Side-chain substitutions in a nanobody against an oxidoreductase subunit

The target was NAD(P)H-dependent oxidoreductase subunit E from Bacillota, or possibly one domain of it. The site was a largely helical surface with an adjoining loop at the end of the chain, and the binder was a 121-residue nanobody. All structures and binding effects described here were computed, and only experiments could confirm them.

Target sequence: MKIEICVGSSCTMMSAMNILDYFEDWAENMRERAEEAEVEIEEIEVIPIKCRRNCKGAYDASPVVYINGEIIENANNDKILEEIFKVYDFKGLM

Starting nanobody: QVQLVESGGGLVQAGGSLRLSCTASGYISSTTVMAWYRQAPGKERELVAAILSSGVTKYADSVKGRFTISRDNTKNTVSLQMDSLKPEDTAVYYCNAVDLGAPDFREYIFWGQGTQVTVSS

Here is the predicted structure of the unmutated complex.
């Protein structure tokens, strides 16, 4: 699963760096859970990205996050976690 | 600390229906997933269904179209409506709660005591 977080100027002003830090820690926690349970999980990639112009003309679509290429506008941790729940196989680590 | 209490298990004939209920005592966050797992004798525990507070759901392929998970956030209650029951559905059913947003793995995974569901042919 790829979590791509826009760190362009507009998204950075809207706390994109806090989202990046949160999901880097979240992904590491998931890897630790998988190791403790001796379970193989799908790779989790948390990637800072340059602006892809999806904030252009949107007046305030930032911060922008992509999960497996699907856009989340006005992102926060709860919206991102909900999308992760939809697309990620937790392999019984729940 | 959260405690989960299941109810609604029992004996039913194949083709019948049951409704399981689970109530959480204590705080349940908006990022908490509530779920039902089941375990038959000699088998591994498996996910049956899960629901987020927003109402987004996941189902095991073996129960899709027969089981419906639902959640009442005001009562902290999760329910599993089980229709068209088969002998293969015979198991102990466990309520589960997990806070996806919590940083400490062990502090945010909670299990009920289990309730027996038996489907006779």
């Amino acid at each position: 699963m790829k979590i791509e977080i826009c760190v362009g100027s507009s998204c950075t002003m809207m706390s994109a760096m806090n989202i990046l830090d949160y999901f880097e820690d979240w992904a590491e926690n998931m890897r630790e859970r998988a190791e403790e349970a001796e379970v193989e999980i799908e790779e989790i990639e948390v990637i800072p990205i340059k602006c892809r112009r999806n904030c252009k003309g949107a007046y305030d679509a930032s911060p922008v996050v992509y999960i497996n290429g699907e856009i989340i506008e006005n992102a926060n941790n709860d919206k991102i976690l909900e999308e992760i729940f939809k697309v990620y196989d937790f392999k019984g680590l729940m | 600390q959260v405690q989960l209490v299941e109810s609604g298990g029992g004996l039913v004939q194949a083709g019948g229906s049951l409704r399981l209920s689970c109530t959480a005592s204590g705080y349940i966050s908006s990022t908490t997933v509530m779920a039902w797992y089941r375990q038959a004798p000699g088998k591994e525990r498996e996910l049956v269904a899960a629901i987020l507070s927003s109402g987004v759901t996941k189902y095991a392929d073996s129960v899709k179209g027969r089981f419906t998970i639902s959640r009442d956030n005001t009562k902290n209650t999760v329910s599993l409506q089980m229709d068209s029951l088969k002998p293969e559905d015979t198991a102990v059913y466990y309520c589960n709660a997990v806070d996806l947003g919590a940083p400490d793995f062990r502090e945010y995974i909670f299990w009920g005591q289990g309730t027996q569901v038996t489907v006779s042919s």

Residues are numbered sequentially along each chain, not by an antibody scheme. In the starting model, the nanobody's first binding loop, CDR1, lay against target Asp78, Leu81, Phe85 and Met94. CDR2 covered target Glu82, Phe85 and Lys86, while CDR3 stretched from target Tyr22, Trp26, Asn29 and Arg33 across to Phe90 and Met94. Each candidate was made from, and compared with, the best design so far, called the reference.

The first candidate changed aspartate 104 to asparagine and glutamate 107 to lysine, both in CDR3. Asp104 had only grazed target Asn29, and Glu107 had no consistent contact. Predicted affinity was essentially unchanged. The new residues stayed just as peripheral, which probably explains why the shift in charge mattered little, although contacts with target Phe85 and Arg33 were lost elsewhere in the loop.

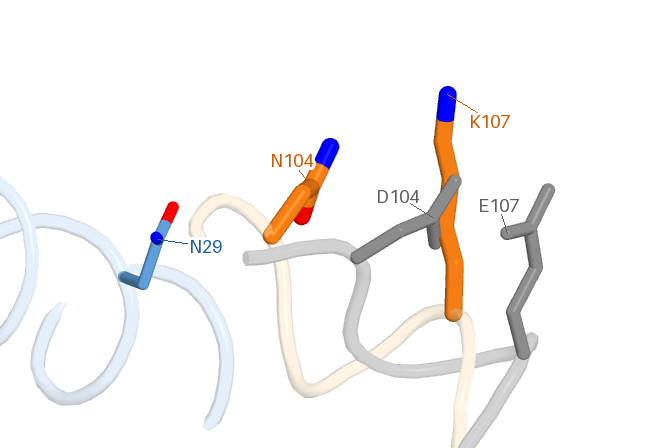
Aspartate 104 to asparagine and glutamate 107 to lysine near target Asn29, with old side chains gray, new ones orange and target residues blue. Only one of the repeated predictions is pictured each time, with dashes for its possible hydrogen bonds; the text follows the consensus of the predictions, so the two can differ.

Next came leucine 100 to glutamine in CDR3. The leucine had rested against target Phe85, Phe90 and Met94, with a backbone hydrogen bond to Trp26. The result was a large predicted loss, and the nanobody could no longer be placed reliably. Glutamine's amide needs hydrogen-bond partners, so burying it among these hydrophobic side chains was probably costly.

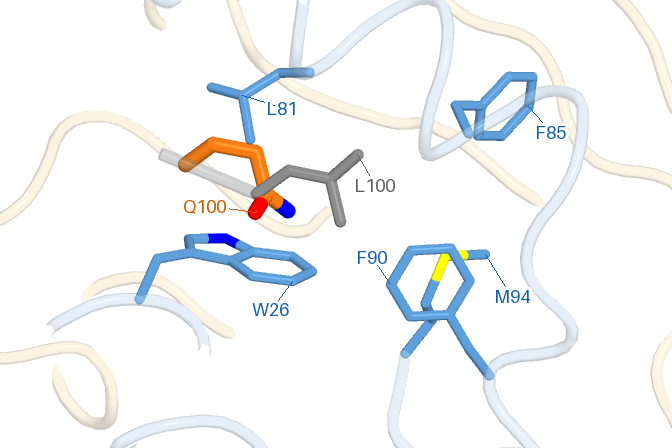
Leucine 100 to glutamine, overlaid on the reference pose with target Trp26, Phe85, Phe90 and Met94.

In CDR1, threonine 31 to tyrosine replaced a residue lying against target Asp78 and Leu81. This candidate came out behind in the prediction. The tyrosine kept both contacts and added a hydrogen bond to Asp78, so the contacts did not explain the loss. An extra hydrogen bond need not be a net benefit, since both partners must give up water to form it.

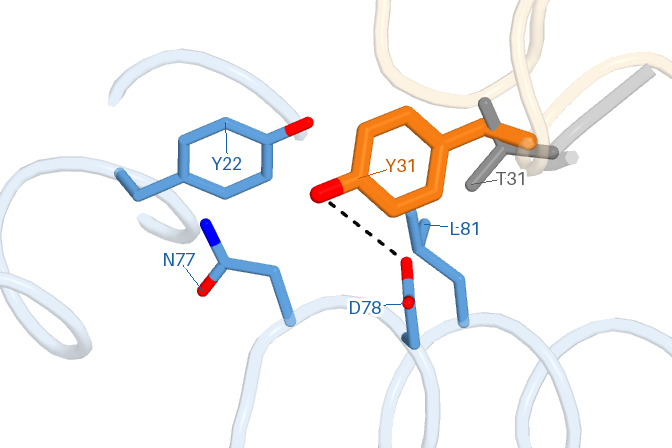
Threonine 31 to tyrosine beside target Tyr22, Asn77, Asp78 and Leu81.

Leucine 52 to methionine in CDR2 was paired with aspartate 99 to asparagine in CDR3. Leu52 had leaned on target Glu82 and Phe85, whereas Asp99 had no regular partner. The predicted effect was neutral. Methionine met the same residues and Asn99 remained free, suggesting that a similarly sized hydrophobic side chain could do the leucine's job.

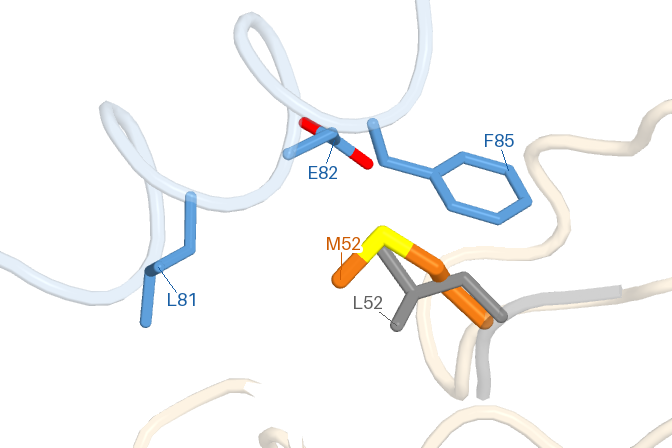
Leucine 52 to methionine with target Leu81, Glu82 and Phe85.

Proline 103 to lysine altered a CDR3 residue whose backbone hydrogen-bonded to target Asn29. Predicted binding stayed about level. Lysine preserved that bond and formed a salt bridge with target Asp25, but the attraction may have been offset by the cost of desolvating and ordering a flexible side chain.

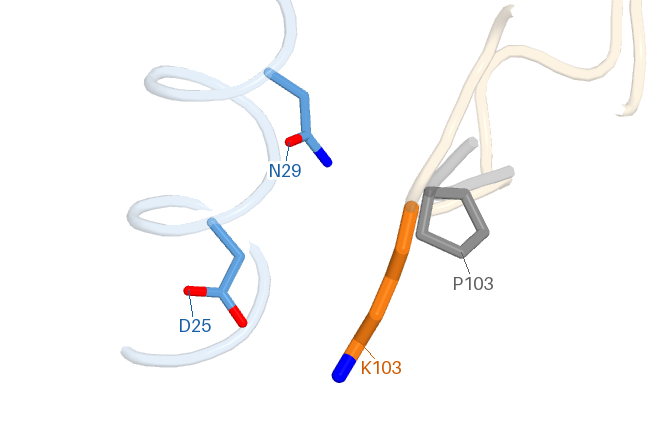
Proline 103 to lysine beside target Asp25 and Asn29.

Another CDR3 candidate combined valine 98 to alanine with tyrosine 108 to aspartate. Val98 had touched target Met94, and Tyr108 had made no lasting contact. The prediction showed neither a clear gain nor a loss. Alanine still reached Met94 and Asp108 stayed off the target, so the valine's full bulk seemed dispensable. The starting design remained the reference.

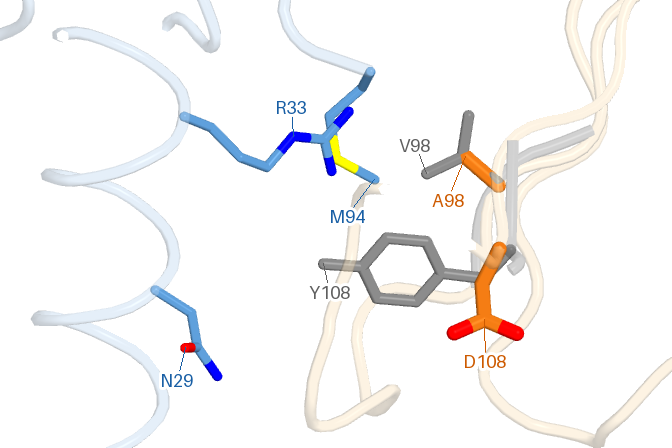
Valine 98 to alanine and tyrosine 108 to aspartate, with target Asn29, Arg33 and Met94.

Leucine 100 to isoleucine returned to the CDR3 position that contacted target Trp26, Phe85, Phe90 and Met94. Predicted affinity increased, and this candidate became the reference. Isoleucine retained the backbone bond to Trp26 and the contacts with Phe90 and Met94, though not Phe85. Unlike glutamine it kept the position hydrophobic, and branching nearer the backbone may have suited the local shape or steadied the loop.

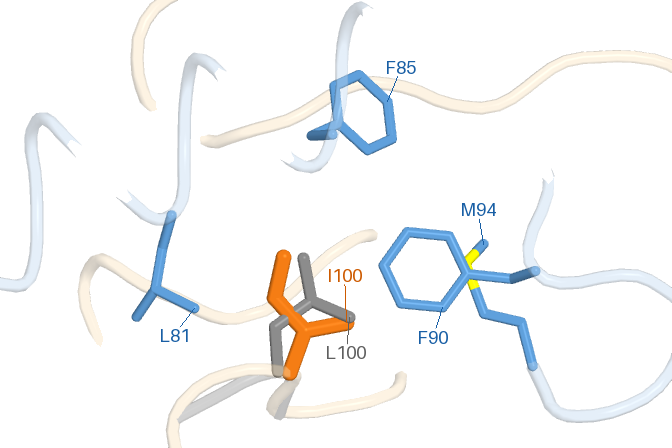
Leucine 100 to isoleucine among target Leu81, Phe85, Phe90 and Met94.

CDR2 then received isoleucine 51 to arginine and lysine 58 to arginine. Ile51 had only brushed target Phe85, while Lys58 lay along Phe85 and Lys86 and hydrogen-bonded to the backbone of Phe85 and Tyr88. The pair was predicted to weaken binding. Arg51 stayed marginal, and Arg58 kept the hydrogen bonds but lost Lys86. Elsewhere, binder Ile100 lost target Phe90 and binder Thr31 gained target Asp78. Either arginine could have disturbed the fit.

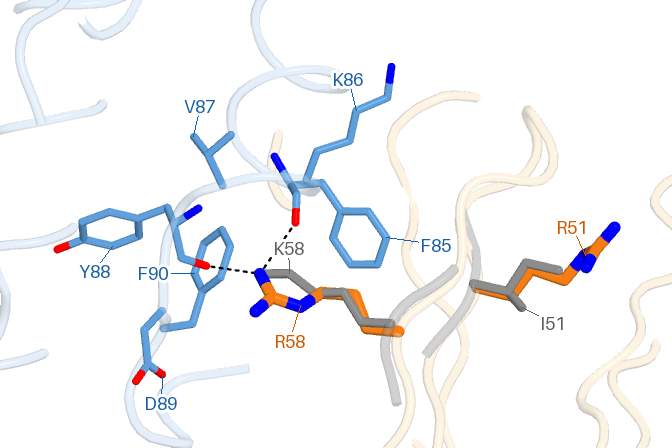
Lysine 58 to arginine and isoleucine 51 to arginine, with the target stretch from Phe85 to Phe90.

Valine 33 to tryptophan in CDR1 came with serine 54 to aspartate in CDR2. Val33 had sat against target Phe85, and Ser54 had hydrogen-bonded to target Glu82. Predicted affinity decreased sharply, leaving no trustworthy model of the complex. Tryptophan may have been too large for the space beside Phe85, or aspartate may have repelled Glu82; this candidate could not separate the two.

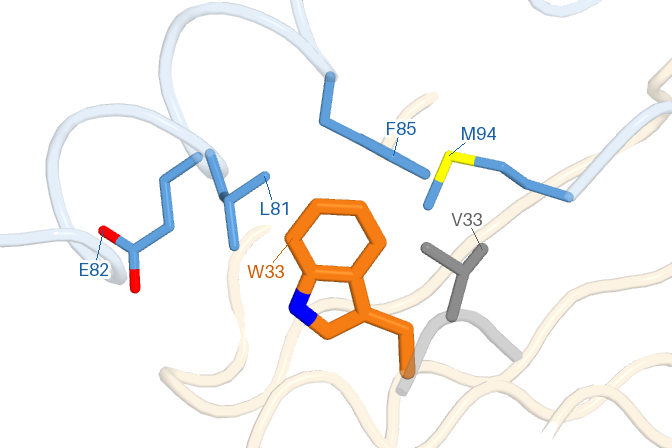
Valine 33 to tryptophan with target Leu81, Glu82, Phe85 and Met94.

The next substitutions were alanine 50 to isoleucine in CDR2 and phenylalanine 105 to asparagine in CDR3. Ala50 had contacted target Phe85, and Phe105 had lain against target Met30 and Arg33. The predicted effect was negative. Ile50 still met Phe85, but Asn105 made no stable contact. Other CDR3 contacts rearranged, and hydrogen bonds to target Asp78 and Tyr88 disappeared. Crowding at position 50 and removal of the aromatic ring were both plausible causes.

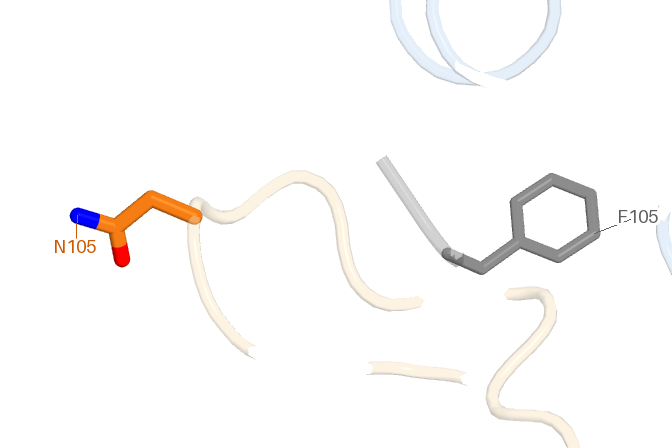
Phenylalanine 105 to asparagine, with the reference nanobody overlaid on the candidate's pose.

Valine 98 to threonine and aspartate 104 to valine were tried together in CDR3. Val98 had rested on target Met94, and Asp104 had just reached target Asn29. This candidate came out ahead in the prediction, and both substitutions were carried forward. Their own contacts were unchanged, but binder Tyr108 and the backbone of Asp99 now engaged target Arg33, and binder Ile109 reached Met94. Some contacts with target Asn29, Met30 and Asp78 were given up. The benefit probably came from the loop settling differently, and could not be assigned to either substitution alone.

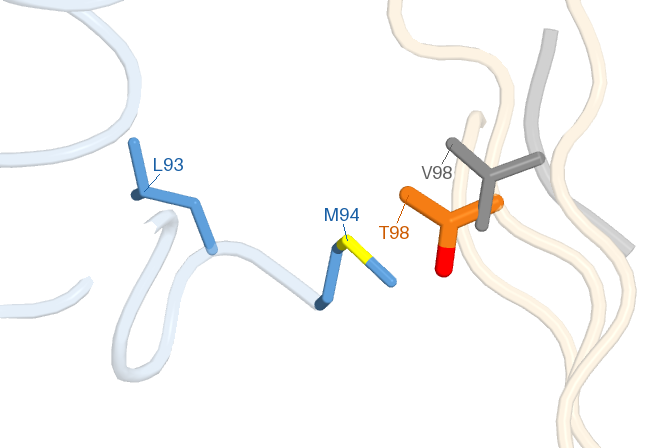
Valine 98 to threonine beside target Leu93 and Met94.

Serine 54 to glutamate in CDR2 accompanied alanine 102 to tyrosine in CDR3. The serine had hydrogen-bonded to target Glu82, and the alanine had skimmed target Asn29. The pair was predicted to strengthen binding and gave the new reference. Tyr102 spread across target Tyr22, Asp25, Trp26 and Asn29, with a backbone hydrogen bond to Tyr22, while Glu54 held no lasting contact. Binder Gly101 gained a backbone bond to target Arg33, although a hydrogen bond to target Met94 and a contact with Lys86 were lost. The new aromatic packing was the likelier source of the gain, but it was not tested alone.

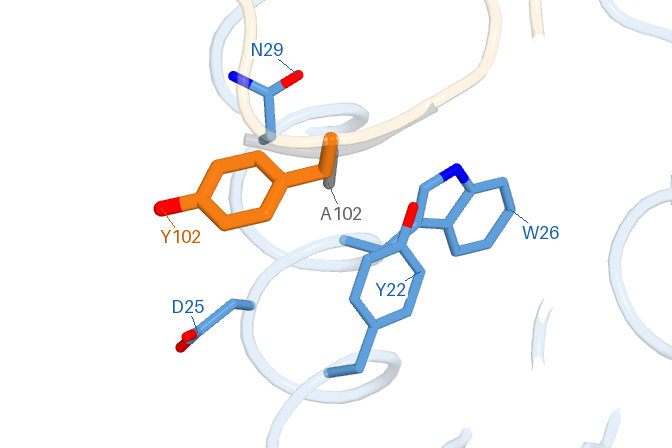
Alanine 102 to tyrosine with target Tyr22, Asp25, Trp26 and Asn29.

Within CDR2, alanine 50 to leucine was combined with threonine 57 to isoleucine. Ala50 had sat directly against target Phe85, which Thr57 scarcely reached. A large predicted loss followed. Leu50 touched both Phe85 and Met94, Ile57 had no steady partner, and binder Lys58 lost its bond to the backbone of target Tyr88. That bond had also vanished in the Ile50 candidate, hinting that extra bulk here pushed the surfaces apart.

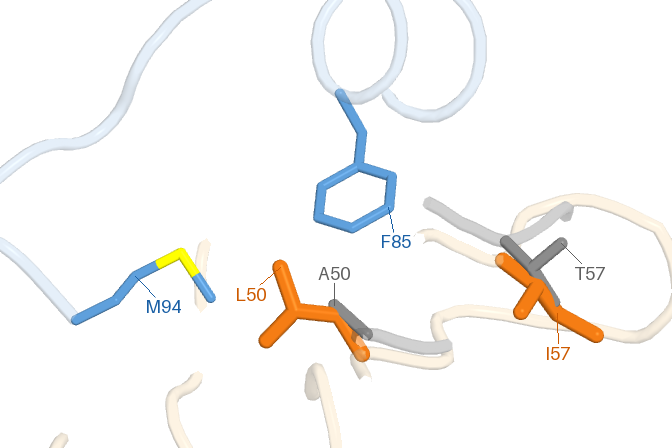
Alanine 50 to leucine and threonine 57 to isoleucine near target Phe85 and Met94.

Isoleucine 51 to alanine and serine 53 to asparagine changed CDR2 residues in slight contact with target Phe85 and Glu82, respectively. The candidate roughly tied with the reference in the prediction and was not kept. Ala51 remained marginal, Asn53 formed a hydrogen bond to Glu82, and binder Lys58 lost contact with target Lys86. These changes were presumably small or cancelled out.

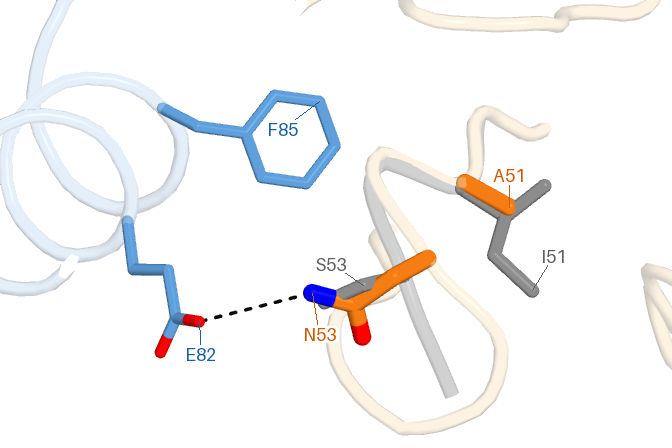
Serine 53 to asparagine and isoleucine 51 to alanine, with target Glu82 and Phe85.

Alanine 50 to phenylalanine in CDR2 was joined by isoleucine 100 to arginine in CDR3. Ala50 had touched target Phe85, and Ile100 had rested on target Phe90 with a backbone hydrogen bond to Trp26. The predicted effect was strongly negative, and no dependable bound arrangement emerged. The ring may have crowded Phe85, and arginine would have brought a charge into a hydrophobic patch. Either could account for the loss.

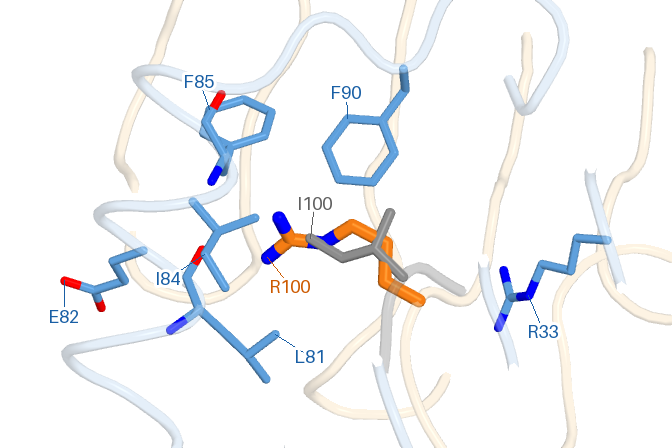
Isoleucine 100 to arginine, overlaid on the reference pose with target Arg33, Leu81, Phe85 and Phe90.

At the base of CDR3, asparagine 96 to serine shortened a residue that only grazed target Met94. Predicted affinity decreased. Ser96 made no consistent contact and binder Gly101 lost its bond to target Arg33, although new interactions with target Leu93 and Met94 appeared elsewhere. The asparagine may have supported the loop's shape, but the contacts gave no clear explanation.

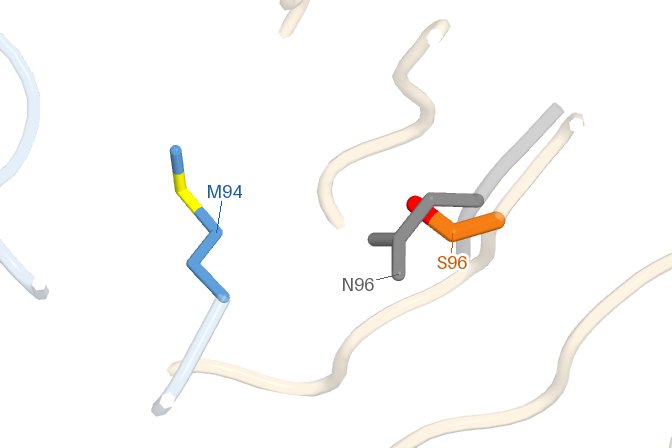
Asparagine 96 to serine near target Met94.

Valine 33 to isoleucine in CDR1 was tested with glycine 101 to isoleucine in CDR3. Val33 had lain against target Phe85 and Met94, and the backbone of Gly101 had hydrogen-bonded to target Arg33. This candidate came out far behind in the prediction, and its position on the target was uncertain. Glycine allows backbone angles that isoleucine cannot easily adopt, so the loop may have been distorted, though crowding at either position was also possible.

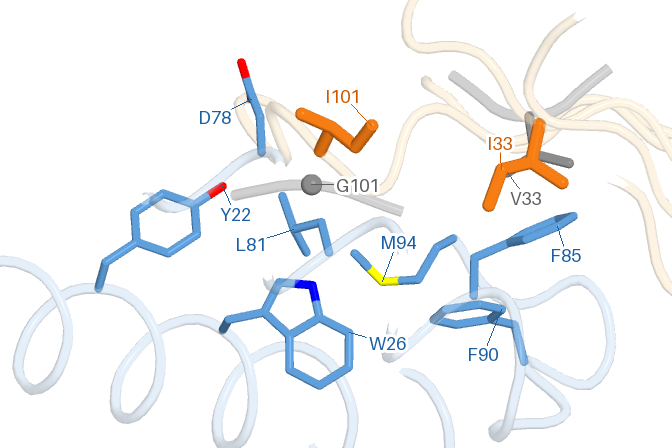
Glycine 101 to isoleucine and valine 33 to isoleucine, with target Tyr22, Trp26, Leu81, Phe85 and Met94.

The best design overall combined serine 54 to glutamate, valine 98 to threonine, leucine 100 to isoleucine, alanine 102 to tyrosine and aspartate 104 to valine. It showed a large predicted gain over the starting nanobody, and its interface was modelled with confidence.

Final nanobody: QVQLVESGGGLVQAGGSLRLSCTASGYISSTTVMAWYRQAPGKERELVAAILSEGVTKYADSVKGRFTISRDNTKNTVSLQMDSLKPEDTAVYYCNATDIGYPVFREYIFWGQGTQVTVSS

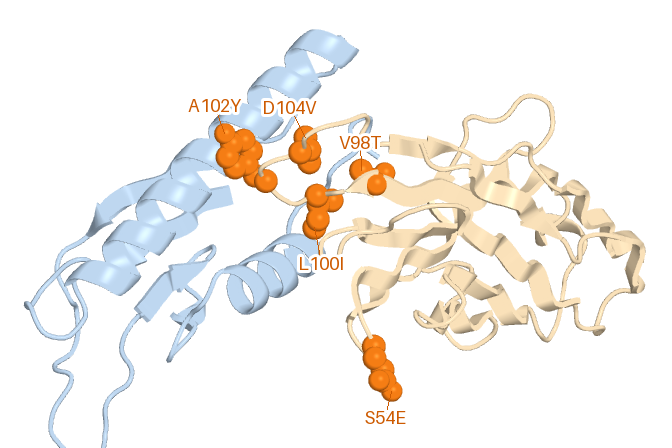
The final complex, with the target pale blue, the nanobody pale orange and the side chains that differ from the start as orange spheres.

The predictions favored a binder that covered target Phe85, Phe90 and Met94 with closely fitting, mostly hydrophobic side chains. That meant valine at binder position 33, alanine at 50, leucine or methionine at 52 and a small residue at 98. Position 100 did best with isoleucine, the only gain isolated by a single substitution. Binder Lys58 held the target backbone beside this patch, while Gly101 bonded to target Arg33 and an aromatic side chain at 102 extended the interface over target Tyr22 and Trp26.

The predictions argued against a polar or charged residue at binder position 100, tyrosine at 31 and serine at 96. Larger residues at 33, 50 and 101 also appeared only in losing candidates, though always alongside another substitution. An added hydrogen bond or salt bridge at the rim was not enough to raise predicted affinity.